Substitutions in a nanobody directed at a VapC ribonuclease

The target was a PIN domain ribonuclease of the VapC toxin family, from Burkholderiales. The binder was a nanobody of 116 residues, numbered here sequentially and not by an antibody scheme.

Target sequence: MEPAVSLFLDACTLIYRFEGAAPFRTAAVDLLAQLTAPQASAELLVSRLSVLECRVKPLREGNAALLKRYDDFFAAVRIVELSAVVVDAATQLRARYGLKTPDALQAACAFAASERPVFVTADAGFTKVAGLDVRLISQV

Starting nanobody sequence: QLQLVESGGGLVQAGGSLRLSCTASGSAAVMGWFRQGPGKEREFVAVIDVLLGGTYYVDSVKGRFTISRDNAKNTLYLQMNSLKSEDTAVYYCAAKKTFIPYFDYWGKGTRVTVSS

The two are predicted to dock like this:
């Protein structure tokens, strides 16, 4: 059975949820709870880039507990790889919208997973991207 | 792969309490309790998002049932208070190892009978 909603989380969403200070952590918790309620019928996705970005700090600091929390989460979500197709799409997105390279890769991964992905982020710069259903963490 | 074993079912008088347990053989992203009463379809009762946090209850049990989890023991609990005859059902533990829209691992169930 295919999921009803593809819910793509960028790296800042994960960092806010697992490491953030109030009010950003609280906002991430609330939005994620709304979007992942049992009746929402969502599949969660992340890019392989987020695996890199989230794991750097806990590795540098020797924070085994935080590293385990991220690794447990990544084992439970669908991870979109940074393929040649994704990189090509990110090139087009960057050219069209002026996105920074990491942001273009995140958006390209979301589109690789769904024709109309729901994209959870704290960066309002994504709202200009056509076809991306952006949900902003700071909107309470 | 993921084995779920329920326990704690039984006969209890209306107004009483019962605690169900579900021991899991490994980790899950989401766990929950479902029930199937006589002649009814299976319905969700309570769900806990293990990795992202959050608990959810069907309206008919809010304020009476509490879902919780012991991470060290991989054990899910359902504390059922103020039981009513309509709570009579087979209660199933269910889990998702990943965030997909449906539960793909199920226990065999434990029977709860609430007598008047």
């Amino acid at each position: 059975m295919e999921p009803a909603v593809s819910l793509f989380l960028d790296a800042c969403t994960l960092i806010y949820r697992f490491e953030g200070a109030a009010p950003f952590r609280t906002a991430a918790v609330d939005l994620l709870a709304q979007l992942t309620a049992p009746q929402a019928s969502a599949e969660l996705l992340v890019s392989r880039l987020s695996v890199l970005e989230c794991r750097v700090k806990p590795l540098r600091e020797g924070n085994a507990a935080l590293l385990k929390r991220y690794d447990d989460f990544f084992a439970a979500v669908r991870i979109v790889e940074l393929s040649a197709v994704v990189v090509d799409a990110a090139t087009q997105l960057r050219a069209r919208y002026g996105l920074k390279t990491p942001d273009a890769l995140q958006a390209a991964c979301a589109f690789a997973a769904s024709e109309r992905p729901v994209f959870v982020t704290a960066d309002a710069g994504f709202t200009k991207v056509a076809g991306l259903d952006v949900r902003l963490i700071s909107q309470v | 792969q993921l084995q779920l074993v329920e326990s704690g079912g039984g006969l209890v008088q209306a107004g009483g309490s019962l605690r169900l347990s579900c021991t899991a053989s490994g980790s899950a992203a989401v766990m929950g309790w479902f029930r199937q009463g006589p002649g009814k379809e299976r319905e969700f009762v309570a769900v806990i998002d293990v990795l992202l946090g959050g608990t959810y209850y069907v309206d008919s049990v809010k304020g009476r049932f509490t879902i919780s989890r012991d991470n060290a023991k991989n054990t899910l609990y359902l504390q059922m208070n103020s039981l009513k005859s309509e709570d009579t059902a087979v209660y199933y533990c269910a889990a998702k190892k990943t965030f997909i829209p449906y539960f793909d691992y199920w226990g065999k169930g434990t029977r709860v009978t609430v007598s008047s």

The site on the target combined helical residues (R17, F18, parts of the stretch from V29 to Q39, and D72, F73, A75 and A76) with strand residues A42 to L44 and loop residues A4, S41 and V77. In the starting model, the nanobody met this surface through its V47, L51, L52, Y56, T98, F99 and P101.

All structures and effects described here came from computation, and none was measured experimentally. Each mutant was compared with the parent sequence, meaning the best design at that point.

(1) P101V was predicted to be severely damaging. Nanobody P101 had rested against S41 in a target loop, and with valine the complex could not be modelled reliably. Both residues are small and nonpolar, but only proline locks its backbone into a ring, so the binding loop may have depended on that restraint. The substitution was discarded.

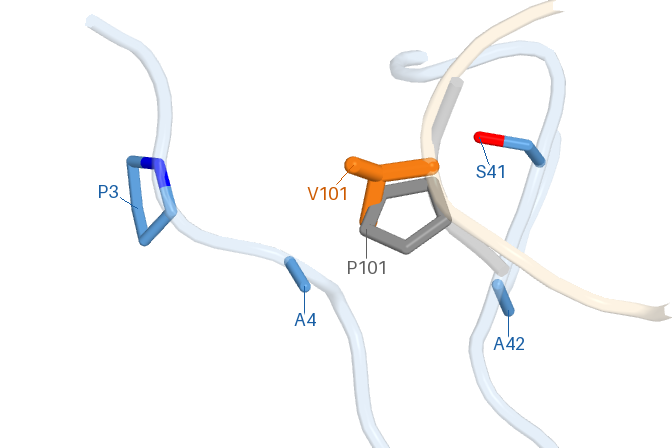
P101V beside target P3, A4, S41 and A42, with the old side chain gray, the new one orange and target residues blue. Dashes in these pictures mark polar contacts in a single prediction; the discussion ignores those that don't recur across predictions.

(2) K97F ranked far lower than the parent sequence and was also dropped. The lysine had only grazed target A76, yet an aromatic ring in its place left the nanobody without a dependable placement. So slight a contact did not explain so large an effect.

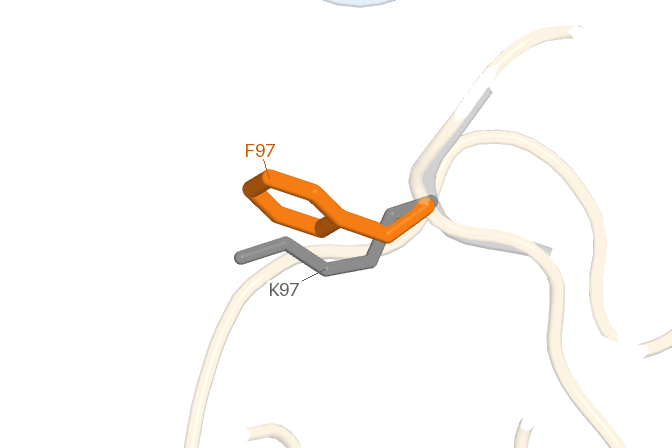
K97F laid onto the parent pose, with no target residue near enough to be drawn.

(3) L51F+G53D+F99M was predicted to be highly damaging, and the parent sequence stood. Nanobody L51 had lain against target D72, and G53 had brushed target R17. F99 had nestled among target L44, F73, A76 and V77, forming backbone hydrogen bonds with L44 and A76. No convincing complex emerged. Losing the ring from this nonpolar patch was one possible cause, but the three substitutions could not be separated.

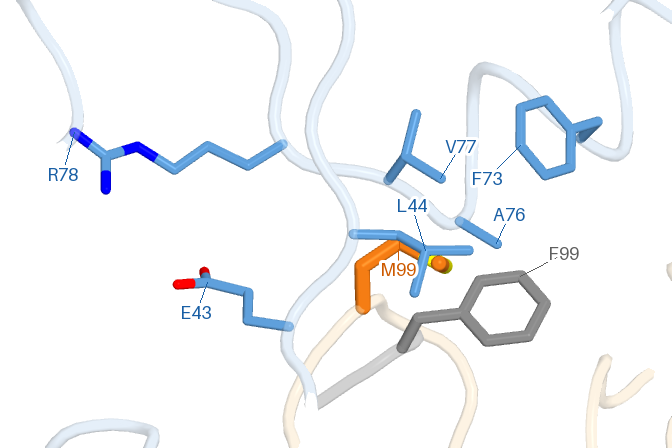
F99M laid onto the parent pose, with target E43, L44, F73, A76, V77 and R78.

(4) T98R ranked far higher and became the parent sequence. Arginine lay against target A76 as threonine had, while nanobody P101 gained a contact with target A42. Replacing a short, β-branched side chain with a longer one may have let the loop settle better against the target, although the contacts at position 98 itself showed no difference.

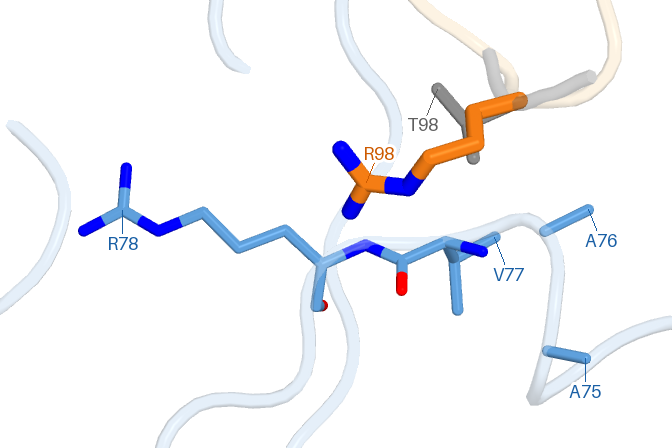
T98R with target A75, A76, V77 and R78.

(5) Y56W+I100R+P101M ranked much lower and was not retained. Nanobody Y56 had covered target A33, A37 and P38 and hydrogen-bonded to T36. I100 had skimmed target A42 and E43, while P101 had fitted against both of these, along with target A4 and S41. The mutant could not be placed with confidence. Loss of either the tyrosine hydroxyl or the proline ring could have contributed, as could the added charge.

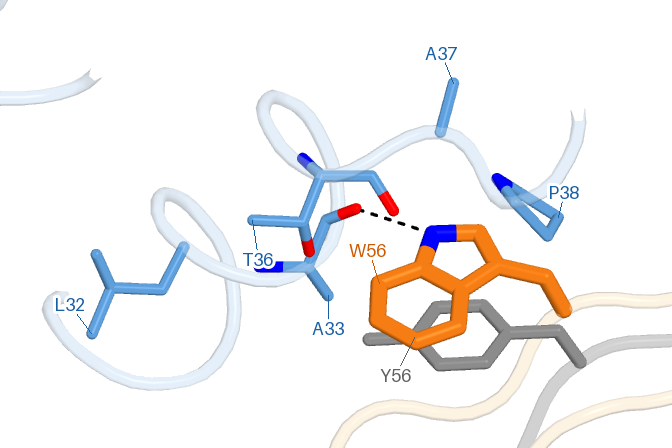
Y56W with target L32, A33, T36, A37 and P38.

(6) R98Y was predicted to be damaging, so arginine stayed. Both side chains leaned on target A76, and the contacts offered no explanation for the decline. Keeping the same neighbour was evidently not enough to make two residues equivalent.

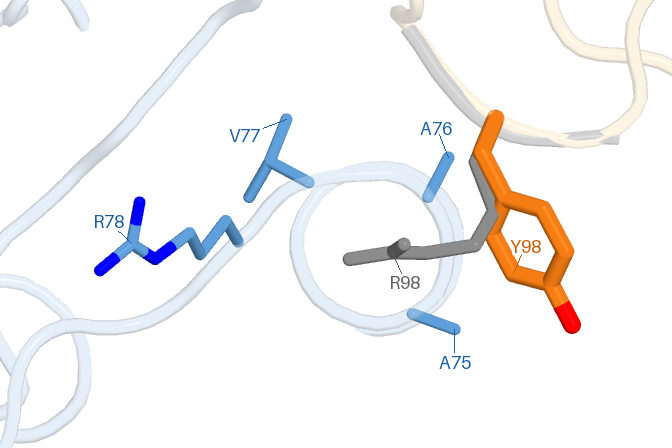
R98Y with target A75, A76, V77 and R78.

(7) V47T+T55I+F99Y was predicted to be advantageous, and all three substitutions were carried forward. Nanobody T47 still met target P38, position 55 made no consistent contact before or after, and Y99 preserved the packing and backbone hydrogen bonds of phenylalanine, as suited their similar rings. Elsewhere, nanobody Y56 exchanged its contacts with target A33 and T36 for packing and a hydrogen bond with Q39. The gain could not be assigned to any one substitution.

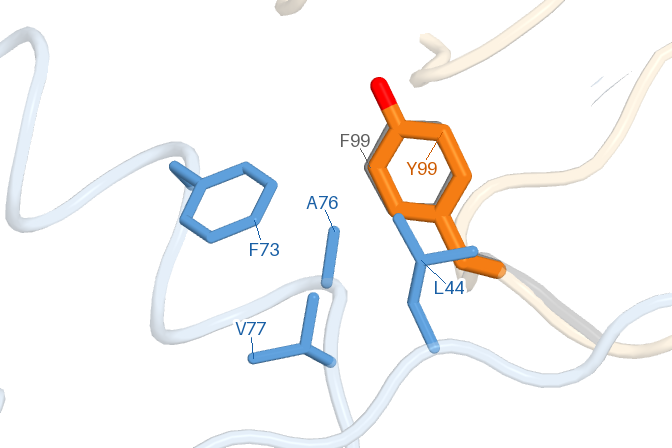
F99Y with target L44, F73, A76 and V77.

(8) R98L+Y99F+I100R ranked far below the new parent sequence and was set aside. Nanobody R98 had by now been donating hydrogen bonds to the target backbone at A75 and V77, which a leucine side chain cannot do. The mutant also removed the hydroxyl of Y99 and put a charge where I100 had lightly touched target A42. It gave no reliable complex, leaving the cause unresolved.

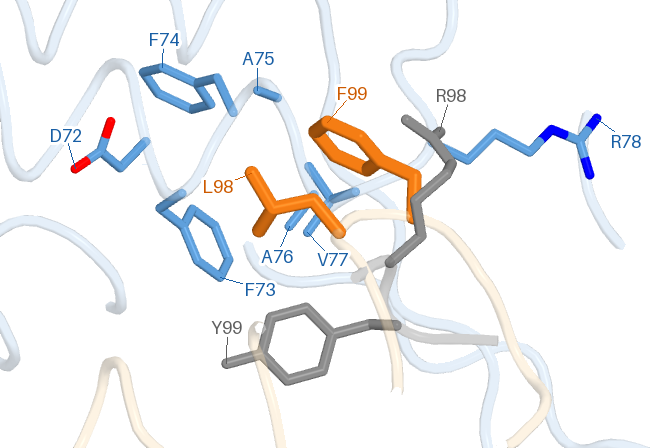
Y99F and R98L laid onto the parent pose, with target residues D72 to R78.

(9) For L51F+R98T+Y99L, the prediction was again severely damaging, and the parent sequence was kept. Nanobody L51 had contacted target D72 and F73, but no trustworthy model showed where its replacement lay. The return to threonine at 98 reversed the favorable substitution of mutant 4, and leucine at 99 withdrew the ring from target L44 and F73. Either could have contributed.

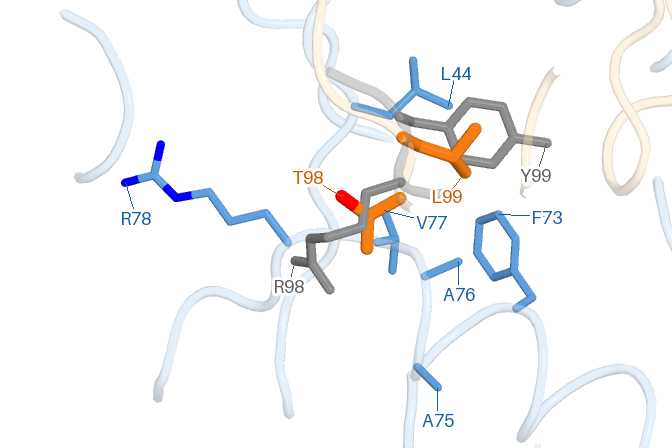
Y99L and R98T with target L44, F73, A75, A76, V77 and R78.

(10) L51F+L52Y+K97Q ranked far lower and was rejected. Nanobody F51 added contacts with target F18 and A76 and a backbone hydrogen bond to R17, while Q97 remained marginal. Y52 kept its backbone bond to target R17 and gained a hydrogen bond to T36, but lost the packing that leucine had made with target F18 and F73. Tyrosine may have fitted this nonpolar spot poorly. Whatever the cause, new contacts did not guarantee a better design.

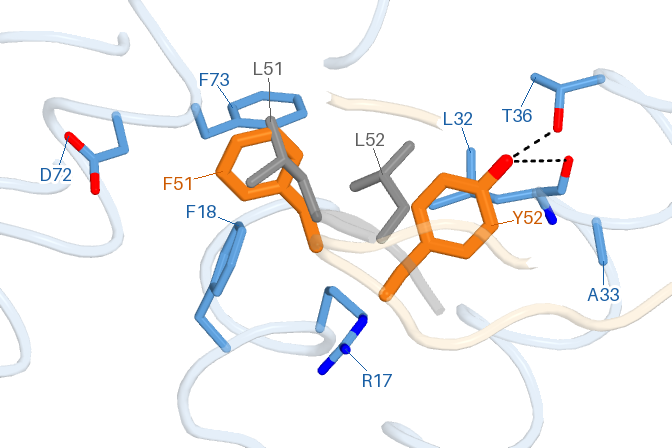
L52Y and L51F with target R17, F18, L32, A33, T36, D72 and F73.

(11) L52Y+Y99F+I100V was predicted to be strongly damaging and went no further. The mutant had no well-defined position on the target. Its substitutions at 99 and 100 looked conservative, whereas tyrosine at 52 replaced a leucine seated against target F18, L32 and F73. L52Y had now appeared in two poor mutants, though never alone.

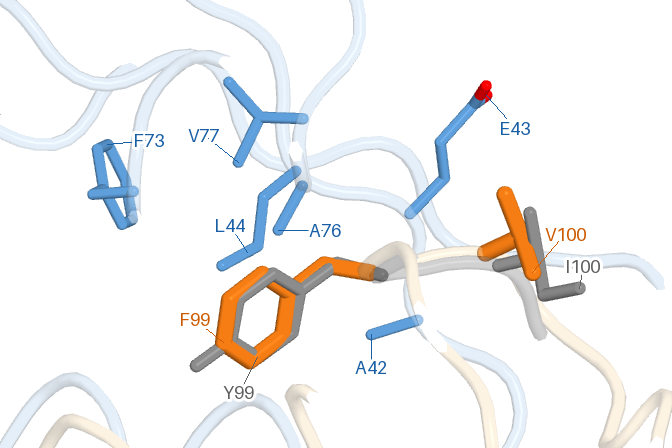
Y99F and I100V with target A42, E43, L44, F73, A76 and V77.

(12) T47P+L52I+G53H ranked much lower, leaving the parent sequence unchanged. The original residues had met target P38, the patch around F18, and the edge of R17, respectively, and the mutant yielded no credible arrangement. Proline in a framework strand, a β-branched isoleucine and the loss of glycine all restrict the backbone, so an altered local conformation was a plausible cause.

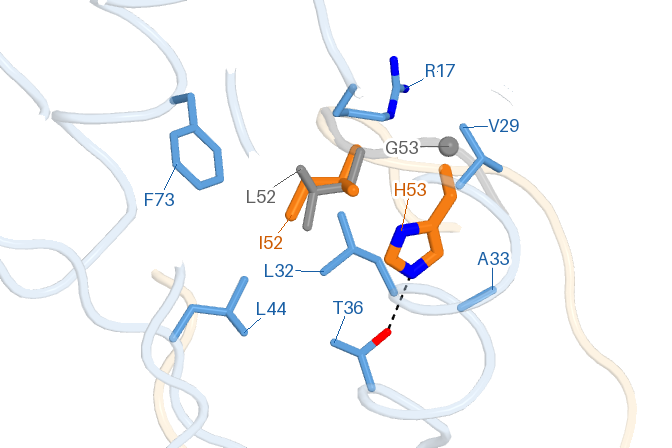
L52I and G53H with target R17, V29, L32, A33, T36, L44 and F73.

(13) L51M+G54S+Y99N was predicted to be very damaging and was abandoned. Nanobody L51 had lain on target D72 and F73, and G54 had scarcely reached A33. The modelled complex was too uncertain to interpret, but a small, polar asparagine seemed unlikely to replace the packing of Y99 against target L44, F73, A76 and V77.

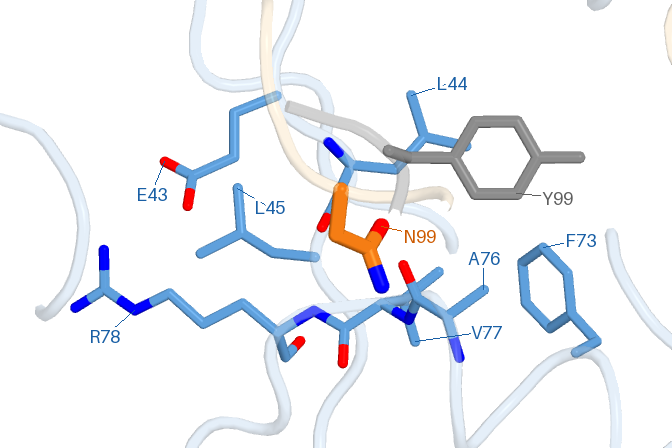
Y99N laid onto the parent pose, with target E43, L44, L45, F73, A76, V77 and R78.

(14) A29F+R98F+I100F ranked far lower and was not adopted. Nanobody F29 and F100 made fuller contacts than their predecessors, but with the acidic target residues D72 and E43. F98 stayed on target A76 without the hydrogen bonds of arginine. Nanobody L51 also gained a backbone bond to target R17, and L52 lost touch with target L32. Nonpolar rings beside carboxylates may have carried a cost by excluding water.

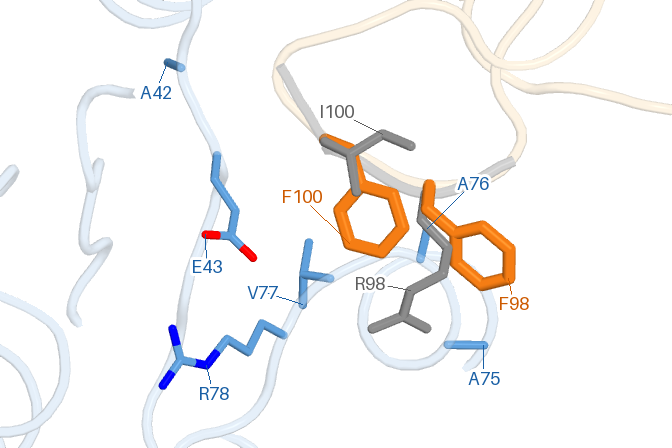
R98F and I100F with target A42, E43, A75, A76, V77 and R78.

(15) R98F alone was predicted to be tolerated, ranking about level with the parent sequence, which was retained. Phenylalanine kept the contact with target A76 but gave up the hydrogen bonds to A75 and V77, and nanobody Y99 no longer touched target V77. Those bonds therefore appeared dispensable, and the fall in mutant 14 probably involved A29F, I100F or their combination with F98.

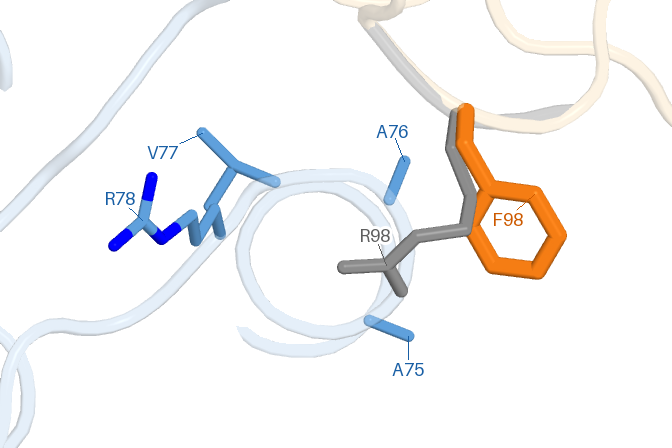
R98F with target A75, A76, V77 and R78.

(16) T47V+L51F+R98F ranked higher and became the parent sequence. Nanobody V47 remained on target P38, and F98 covered target A75 and A76. F51 kept target D72 and F73 while adding F18 and a backbone hydrogen bond to R17. Nanobody L52 gave up target F18 and L32, and Y56 shifted its hydrogen bonding from target Q39 to T36 and the A33 backbone. An aromatic cluster around F51 may have helped, but L51F was never isolated and had also appeared in three poor mutants.

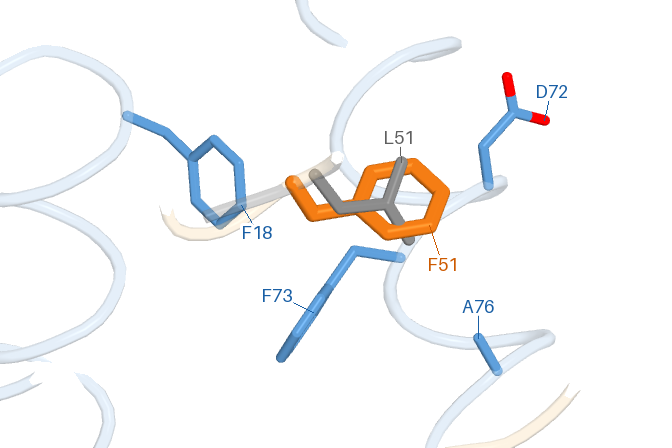
L51F with target F18, D72, F73 and A76.

(17) F51L+G54K+Y99F was predicted to be severely damaging and was discarded. It removed the ring beside target F18 and F73, put a long, charged residue where glycine had grazed target A33, and deleted the hydroxyl of nanobody Y99. No dependable complex remained from which to judge their separate effects.

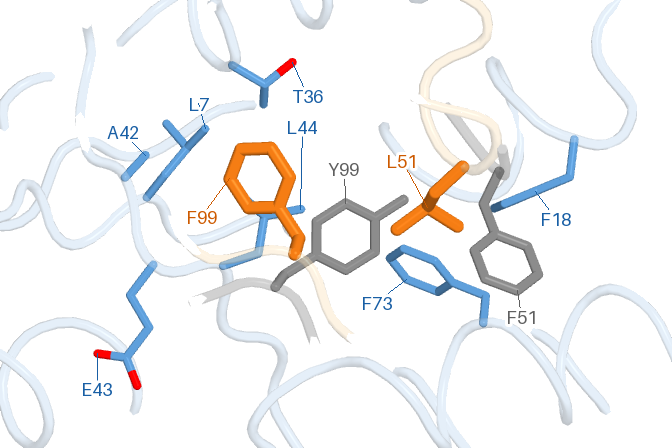
Y99F and F51L laid onto the parent pose, with target L7, F18, T36, A42, E43, L44 and F73.

Mutant 16 was the best design overall. It differed from the start by L51F+T55I+T98F+F99Y, ranked far higher than the start, and had a confidently predicted interface.

Final nanobody sequence: QLQLVESGGGLVQAGGSLRLSCTASGSAAVMGWFRQGPGKEREFVAVIDVFLGGIYYVDSVKGRFTISRDNAKNTLYLQMNSLKSEDTAVYYCAAKKFYIPYFDYWGKGTRVTVSS

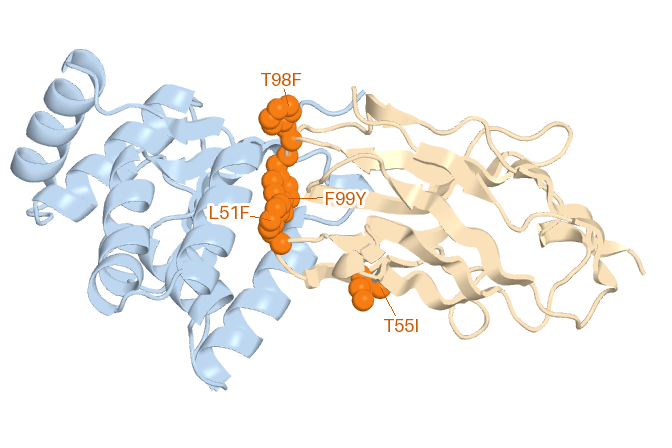
The final complex, with the target pale blue, the nanobody pale orange and side chains that differ from the start as orange spheres.

Against this target, the predictions favored nonpolar packing supported by backbone hydrogen bonds. The best design had phenylalanine at 51 and leucine at 52, both lying on target F73 and bonding through their backbones to target R17. Tyrosine at 99 covered target L44, F73 and A76 while pairing with the target backbone. Nanobody Y56 supplied a ring and a hydroxyl along target A33 to P38, and nanobody F44 and V47 also met P38. At 98, beside target A76, arginine was preferred to threonine and tyrosine, and phenylalanine served about as well as arginine.

The predictions also favored keeping nanobody P101 and K97, where single substitutions were severely damaging. Less certainly, because the evidence came from combined substitutions, they argued against a nonaromatic residue at 99, tyrosine at 52, replacement of the glycines at 53 and 54, and charged or aromatic side chains at 100.